Reshaping a Nanobody Against Tubulin-Folding Cofactor B

The target is tubulin-folding cofactor B from rosid plants, possibly a single domain of it. The binder is a 112-residue nanobody.

Target sequence: MYNGTFRKFKEKLASQNPSILESKISDHYMEDLCANIKVGDRCEVEPGEKRGVVKFVGRAQSLAPGFWVGVQYDEPLGKHDGMVKGTRYFDCPPLHGAMVRPDKVKVCIE

Starting nanobody: EVQLVESGGGLVQAGGSLRLSCVASGITIGGDTMAWYRQPPGNERDWVATIHDDETAYADSVKGRFTVSRDNAKNTLYLQMNSLEPEDTATYYCWDIDNNIWGQGTLVTVSS

Predicted structure:
Amino acid sequence: MYNGTFRKFKEKLASQNPSILESKISDHYMEDLCANIKVGDRCEVEPGEKRGVVKFVGRAQSLAPGFWVGVQYDEPLGKHDGMVKGTRYFDCPPLHGAMVRPDKVKVCIE
Amino acid sequence: EVQLVESGGGLVQAGGSLRLSCVASGITIGGDTMAWYRQPPGNERDWVATIHDDETAYADSVKGRFTVSRDNAKNTLYLQMNSLEPEDTATYYCWDIDNNIWGQGTLVTVSS
């Protein structure tokens, strides 16, 4: 029930009322997209083809239900150093870190 | 109708100063991660500085000489460039990273 159909449902609700959609997102949101994303992978993050390395994959309760990917960018294009709202998800230099939804992450083959 | 417009570029002698402005319209840049890049003639675009909230980062080549800041009330990002060197000659671009919007660029030429 909550696989591809839930993602399409979430996308439709987000365009109408993002705040309400966030309160209805399950702990399994985007879990399937994490199957091929591993810590240590080189990646690009949308938008802007921001290059970096995956530092975290998992749930991030201090943010929102469901799955997240933590990225250390190669340049200081992020928002933090791996700590978000008092919770440490990973470590990186200041402004190199971001927590993003898995659908924004493209793993690179290098 | 979203755009970023840079201004303040021009010809300046080595040792001089310039302040670049990047005015946003159609979006609000407060809270976004914003950056300055520059493209020297015949070269690739290079990162210069980043700002998010009160945190800033600078390329080694400009540390101590350049300062990035913004005025949220004016929806404007700034780059103060001091002690300019001929190697600072480039087209300077602002980038709203969160929205993936680039400005058109403003040319800075530093003469010896």

The site consists of the target's loop residues Pro47, Gly48, Glu75 to Lys79, Pro94 and Leu95, plus Lys50 on a strand. Numbering is sequential along each chain, with no antibody scheme applied. All structures and effects on binding here are computed predictions, not measurements. Mutations are always in the nanobody, and each mutant is compared with the parent, the best design so far.

What does A57W do in CDR2, where Ala57 rests on the target's Pro76?

Result: It is expected to reduce affinity, so the parent stays. Trp57 keeps Pro76 and reaches the target's Pro93, Pro94 and His96. The added contacts do not explain the loss, though so large a ring may fit awkwardly.

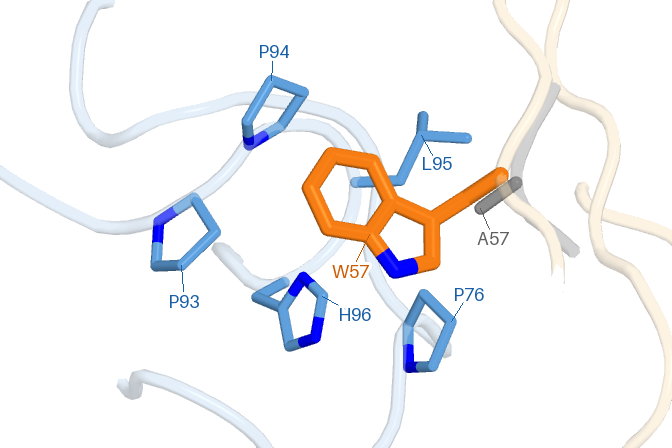
A57W beside Pro76, Pro93, Pro94 and His96, with the old side chain gray, the new one orange and the target's residues blue. Throughout, dashed lines are the polar contacts of just the one model drawn; some don't hold up in repeat predictions, and the text doesn't count them.

What about T50D with D98E? Thr50 in CDR2 packs against the target's Pro76 and hydrogen-bonds to its backbone, while Asp98 in CDR3 forms a salt bridge with the target's Lys79.

Result: A large drop in affinity is expected, and no reliable pose emerges. Burying a carboxylate near a backbone carbonyl could be costly, but the two mutations cannot be separated.

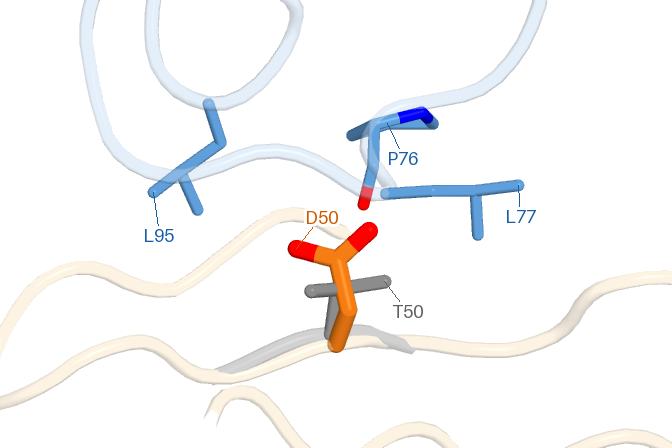
T50D, laid onto the parent's pose, near the target's Pro76, Leu77 and Leu95.

How does H52R fare, given that His52 in CDR2 lies against the target's Lys79 and Leu95?

Result: This mutant is expected to enhance affinity and becomes the parent. Arg52 keeps both contacts, perhaps through its long aliphatic stem. Nanobody Trp47 and Trp95 gain contact with the target's Glu75 and Gly48 respectively, which may offset the loss of the Asp98 salt bridge.

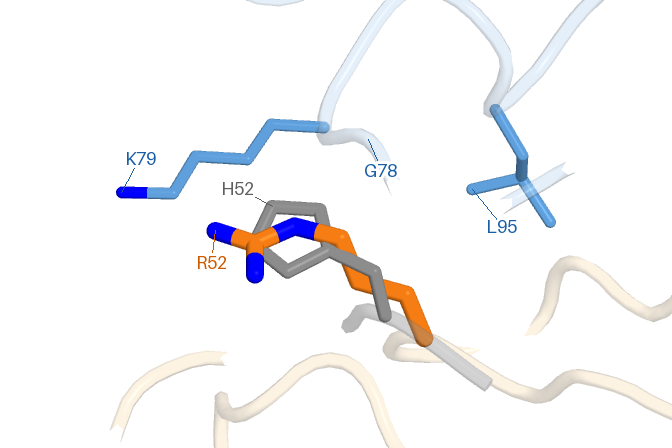
H52R with the target's Gly78, Lys79 and Leu95.

What happens with A57V, again replacing the alanine on the target's Pro76?

Result: Expected affinity is essentially unchanged, and the parent is kept. Val57 adds the target's Leu95, and nanobody Tyr37 packs against the target's Glu75. A small branched side chain seems to be tolerated here.

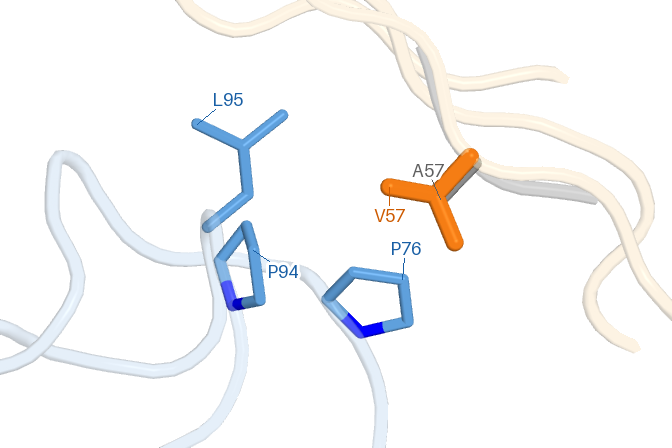
A57V with the target's Pro76, Pro94 and Leu95.

And R52N, replacing the arginine that rests on the target's Lys79 and Leu95?

Result: The mutation is expected to reduce affinity sharply. Asn52 only grazes those residues, and nanobody Thr33 loses its hydrogen bond to the backbone of the target's Gly78, although the Asp98 salt bridge returns. Asparagine is probably too small and polar to cover this patch.

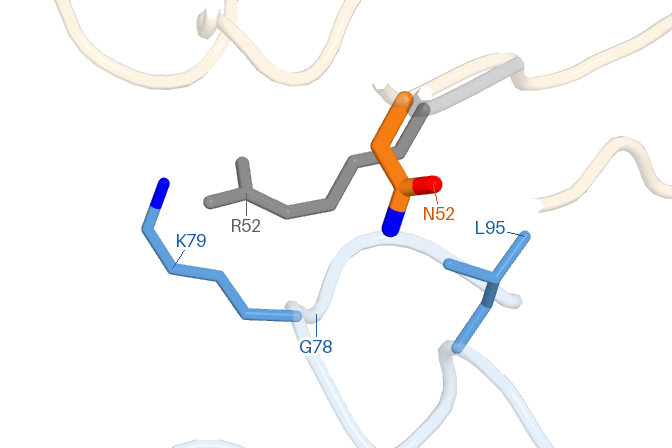
R52N with the target's Gly78, Lys79 and Leu95.

What if E55T accompanies A57V? In CDR2, Glu55 touches the target's Leu95 and Ala57 its Pro76.

Result: Together they are expected to enhance affinity, and both pass to the new parent. Thr55 sits on Leu95, and Val57 spans Pro76 and Leu95. Since A57V alone was neutral, E55T probably makes the difference, by itself or with the valine. An uncharged side chain may better suit the leucine.

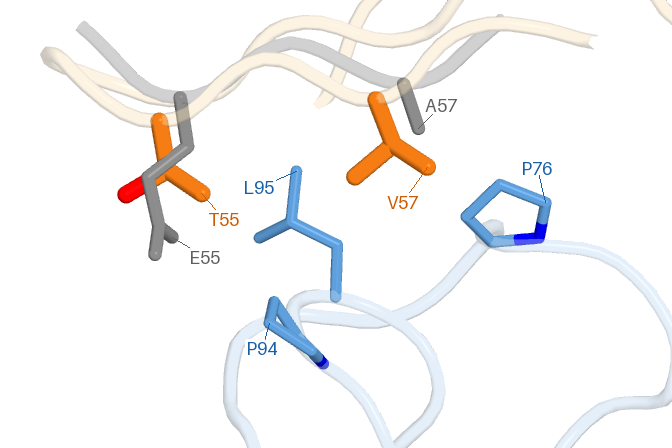
E55T and A57V with the target's Pro76, Pro94 and Leu95.

What comes of I51P with I97L? Ile51 in CDR2 brushes the target's Leu95, and Ile97 in CDR3 packs against its Lys50 and Leu77.

Result: Expected affinity falls steeply, with no dependable pose. Proline may distort the start of CDR2, and leucine may fit differently from isoleucine, but neither is tested alone.

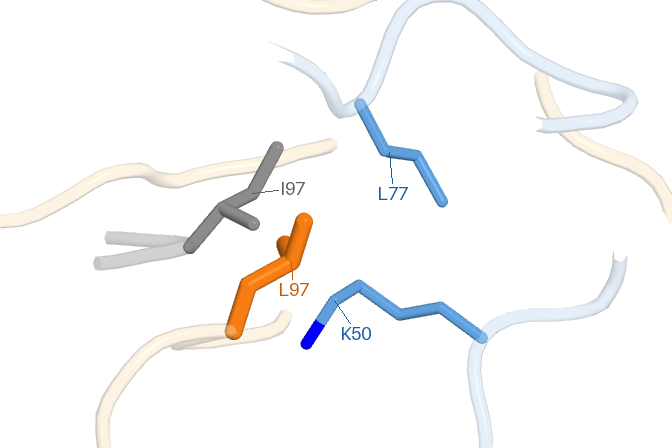
I97L with the target's Lys50 and Leu77.

How about I97G with D98L? Ile97 covers the target's Lys50 and Leu77, while Asp98 now only skims its Lys79.

Result: The pair is expected to reduce affinity greatly. Gly97 makes no lasting contact, and Leu98 just brushes the target's Pro47. Losing the side chain at 97 plausibly contributes.

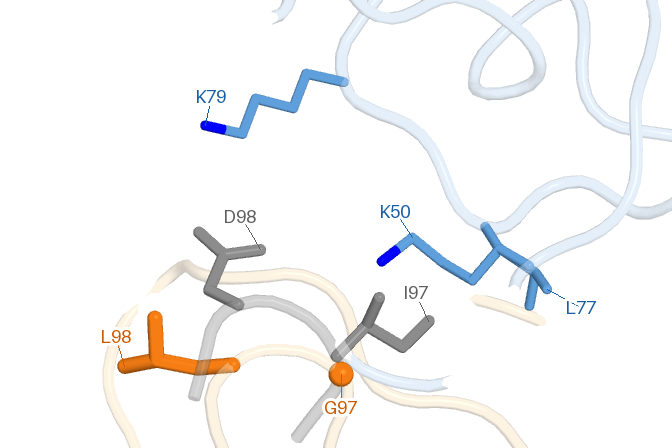
I97G and D98L with the target's Lys50, Leu77 and Lys79.

What do T55H and N100S do, where Thr55 meets the target's Leu95 and Asn100 in CDR3 meets its Pro47?

Result: Much lower affinity is expected. Ser100 still touches Pro47, but His55 scarcely reaches Leu95. Looser packing on the leucine may be part of the cause.

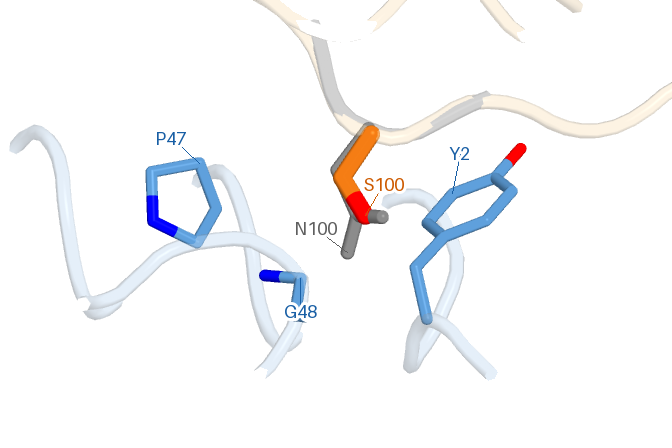
N100S, with the parent laid onto the mutant's pose, near the target's Tyr2, Pro47 and Gly48.

What follows from R52Y with I97T? Arg52 packs against the target's Leu95 and Lys79, close to that lysine's like charge, and Ile97 lies on its Lys50 and Leu77.

Result: This mutant is expected to enhance affinity and takes over as parent. Tyr52 keeps both contacts without the positive charge, and the backbone of Thr97 hydrogen-bonds to Lys50. The Asp98 salt bridge returns, while nanobody Thr33 gains Leu77 and Thr50 gains Leu95. Charge relief and the new bond could both help.

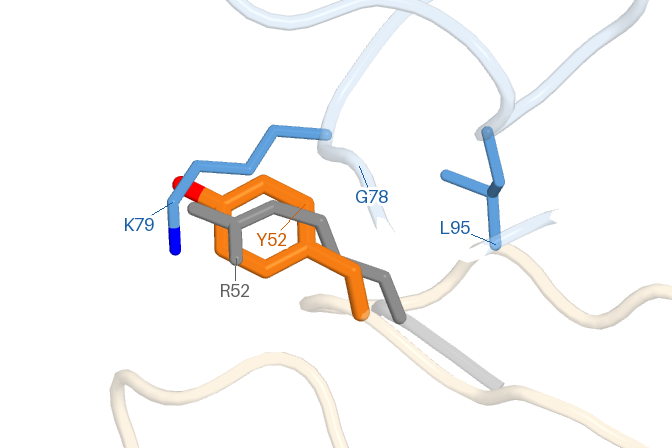
R52Y with the target's Gly78, Lys79 and Leu95.

What about G31L with N100L? Gly31 in CDR1 grazes the target's Lys79, and Asn100 rests on its Pro47 and Gly48.

Result: They are expected to reduce affinity substantially. The leucines make the same contacts, but Thr97 loses its bond to the target's Lys50, and nanobody Tyr37 loses packing against the target's Glu75 and Leu77. The interface may have shifted to accommodate them.

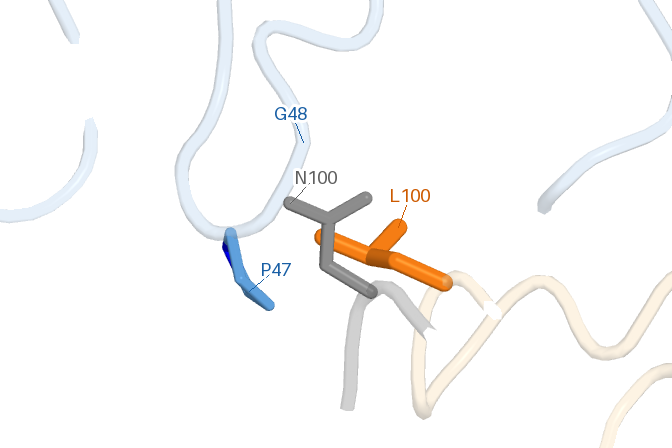
N100L with the target's Pro47 and Gly48.

How do T97L and D98W fare, given Thr97's backbone bond to the target's Lys50 and Asp98's salt bridge to its Lys79?

Result: A severe loss of affinity is expected, and the pose is uncertain. Tryptophan cannot form the salt bridge, and two bulkier side chains may crowd CDR3.

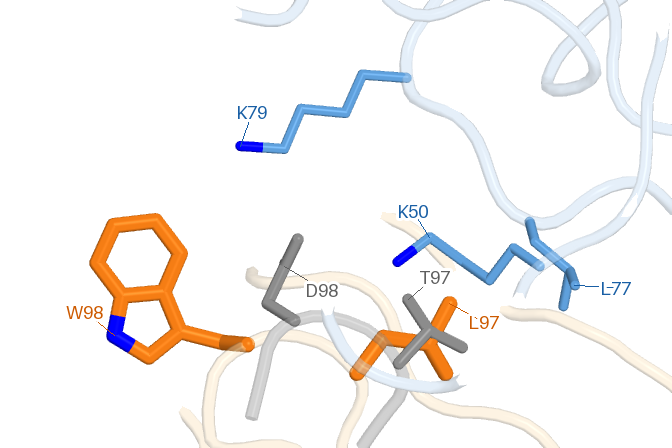
T97L and D98W with the target's Lys50, Leu77 and Lys79.

And Y52R with D98K? Tyr52 covers the target's Lys79 and Leu95, and Asp98 pairs with the same lysine.

Result: The mutant is expected to reduce affinity. Arg52 retains both contacts, but Lys98 only grazes the target's Pro47, and the Thr97 bond to its Lys50 disappears. Two added positive charges probably sit poorly near Lys79.

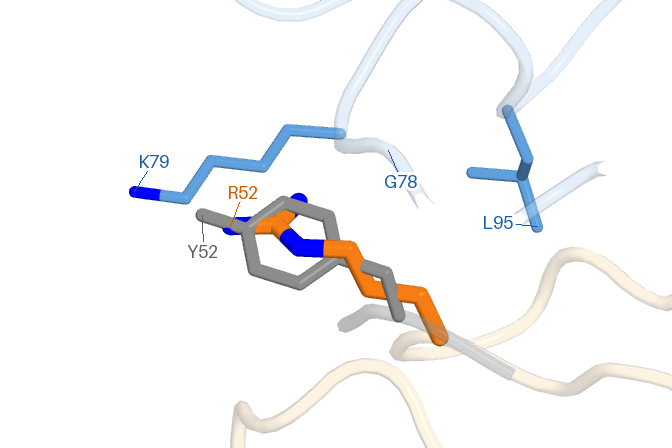
Y52R with the target's Gly78, Lys79 and Leu95.

What happens with T33N and Y52W? Thr33 in CDR1 touches the target's Leu77 and bonds to its Gly78 backbone, while Tyr52 lies on its Lys79 and Leu95.

Result: Expected affinity goes down. Asn33 adds a hydrogen bond to the target's Pro76 backbone, and Trp52 keeps the old contacts. However, nanobody Thr50 and Val57 leave Leu95, and Tyr37 leaves Leu77, suggesting that the larger residues displace their neighbours.

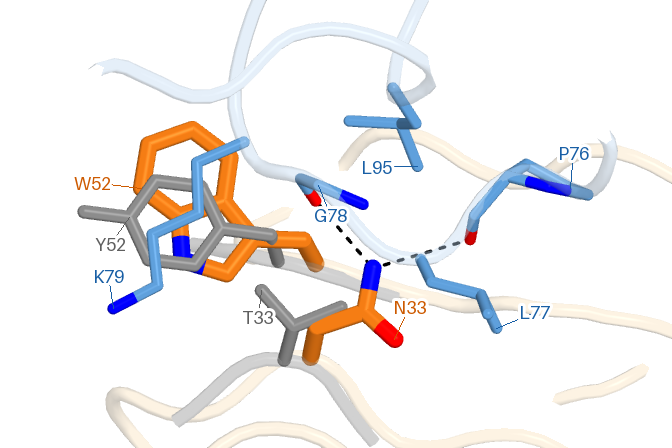
T33N and Y52W with the target's Pro76 to Lys79 and Leu95.

What of G31I with T97Q, where Gly31 skims the target's Lys79 and the Thr97 backbone bonds to its Lys50?

Result: These are expected to reduce affinity markedly, and no trustworthy pose is found. Either larger side chain could disturb its loop, but there are no contacts to show how.

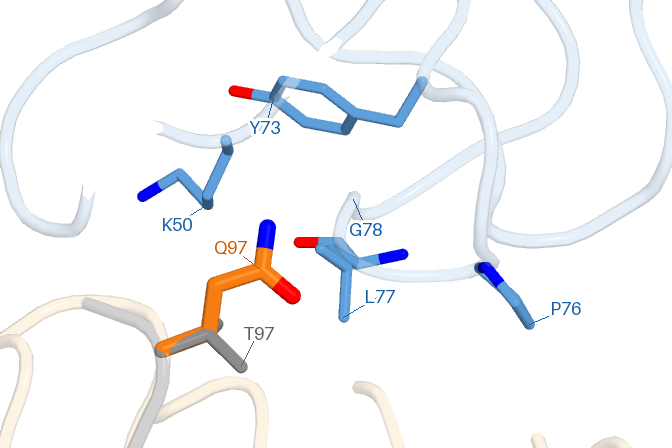
T97Q, laid onto the parent's pose, near the target's Lys50, Tyr73 and Leu77.

How does G31R with D98K turn out? Gly31 lightly touches the target's Lys79, which is Asp98's salt-bridge partner.

Result: Affinity is expected to fall a long way. Arg31 finds no stable contact, Lys98 hardly touches the target's Pro47, and Thr97 loses its bond to the target's Lys50. Repulsion from Lys79 is again a plausible cause.

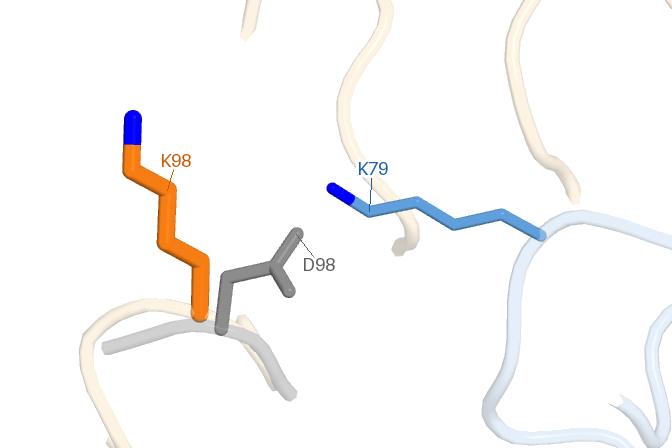
D98K with the target's Lys79.

What do Y52H and D54G do in CDR2? Tyr52 packs against the target's Lys79 and Leu95, whereas Asp54 has no consistent contact.

Result: Little change in affinity is expected, so the parent stays. His52 covers the same residues, Gly54 remains out of contact, and Thr97 gains a hydrogen bond to the target's Leu77 backbone. Histidine's ring seems able to stand in for tyrosine's, at least alongside Gly54.

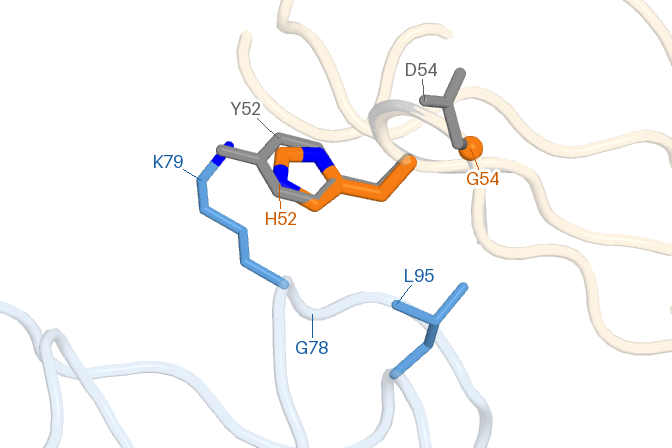
Y52H and D54G with the target's Gly78, Lys79 and Leu95.

What about T97Q with N100L? The Thr97 backbone bonds to the target's Lys50, and Asn100 sits on its Pro47 and Gly48.

Result: The combination is expected to reduce affinity heavily. Gln97 packs against the target's Leu77 in place of the Lys50 bond, and Leu100 keeps the old contacts. Nanobody Tyr37 and Trp95 both lose Leu77, perhaps displaced by the glutamine.

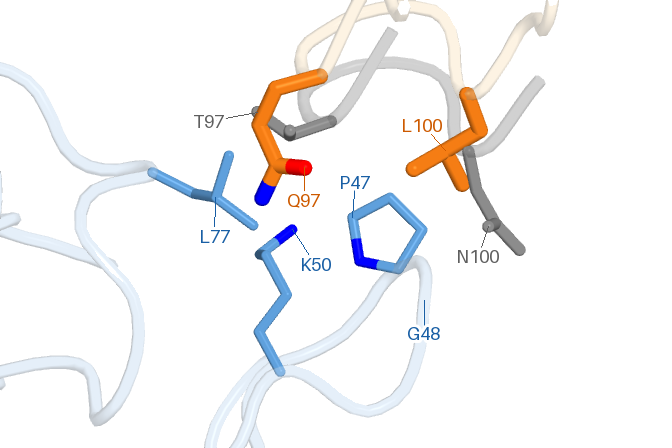
T97Q and N100L with the target's Pro47, Gly48, Lys50 and Leu77.

The best design overall carries H52Y, E55T, A57V and I97T. Its interface is confidently modelled, and it is expected to bind far better than the starting nanobody.

Final nanobody: EVQLVESGGGLVQAGGSLRLSCVASGITIGGDTMAWYRQPPGNERDWVATIYDDTTVYADSVKGRFTVSRDNAKNTLYLQMNSLEPEDTATYYCWDTDNNIWGQGTLVTVSS

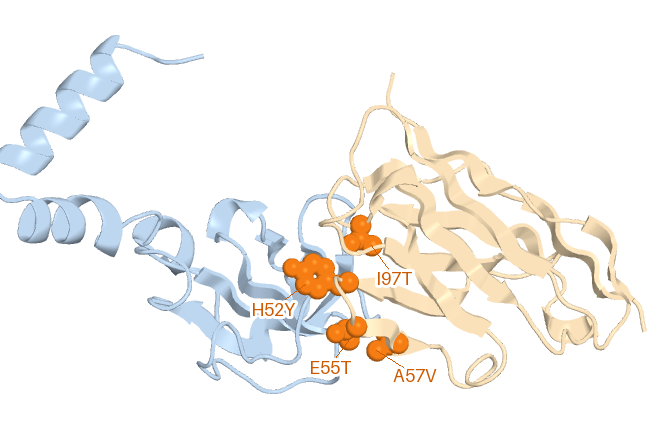
The final complex, with the target pale blue, the nanobody pale orange and the side chains that differ from the start as orange spheres.

The predictions favor a binder that closely follows the target's Glu75 to Lys79 loop. Nanobody Thr33 and Thr50 hydrogen-bond to its backbone, Tyr37 bonds to Glu75, and Trp47 and Trp95 pack against Pro76 and Leu77 respectively. Around the target's Leu95, they favor compact, uncharged side chains at 55 and 57, and tyrosine or possibly histidine at 52. In CDR3, they favor threonine at 97 with its backbone bonded to the target's Lys50, aspartate at 98 facing Lys79, and asparagine at 100 on Pro47 and Gly48.

The predictions disfavor asparagine at 52 and tryptophan at 57. On evidence from paired mutations only, they also argue against bulk at 31, glycine, leucine or glutamine at 97, and replacing Thr50, Asp98 or Asn100, including putting a positive charge at 98.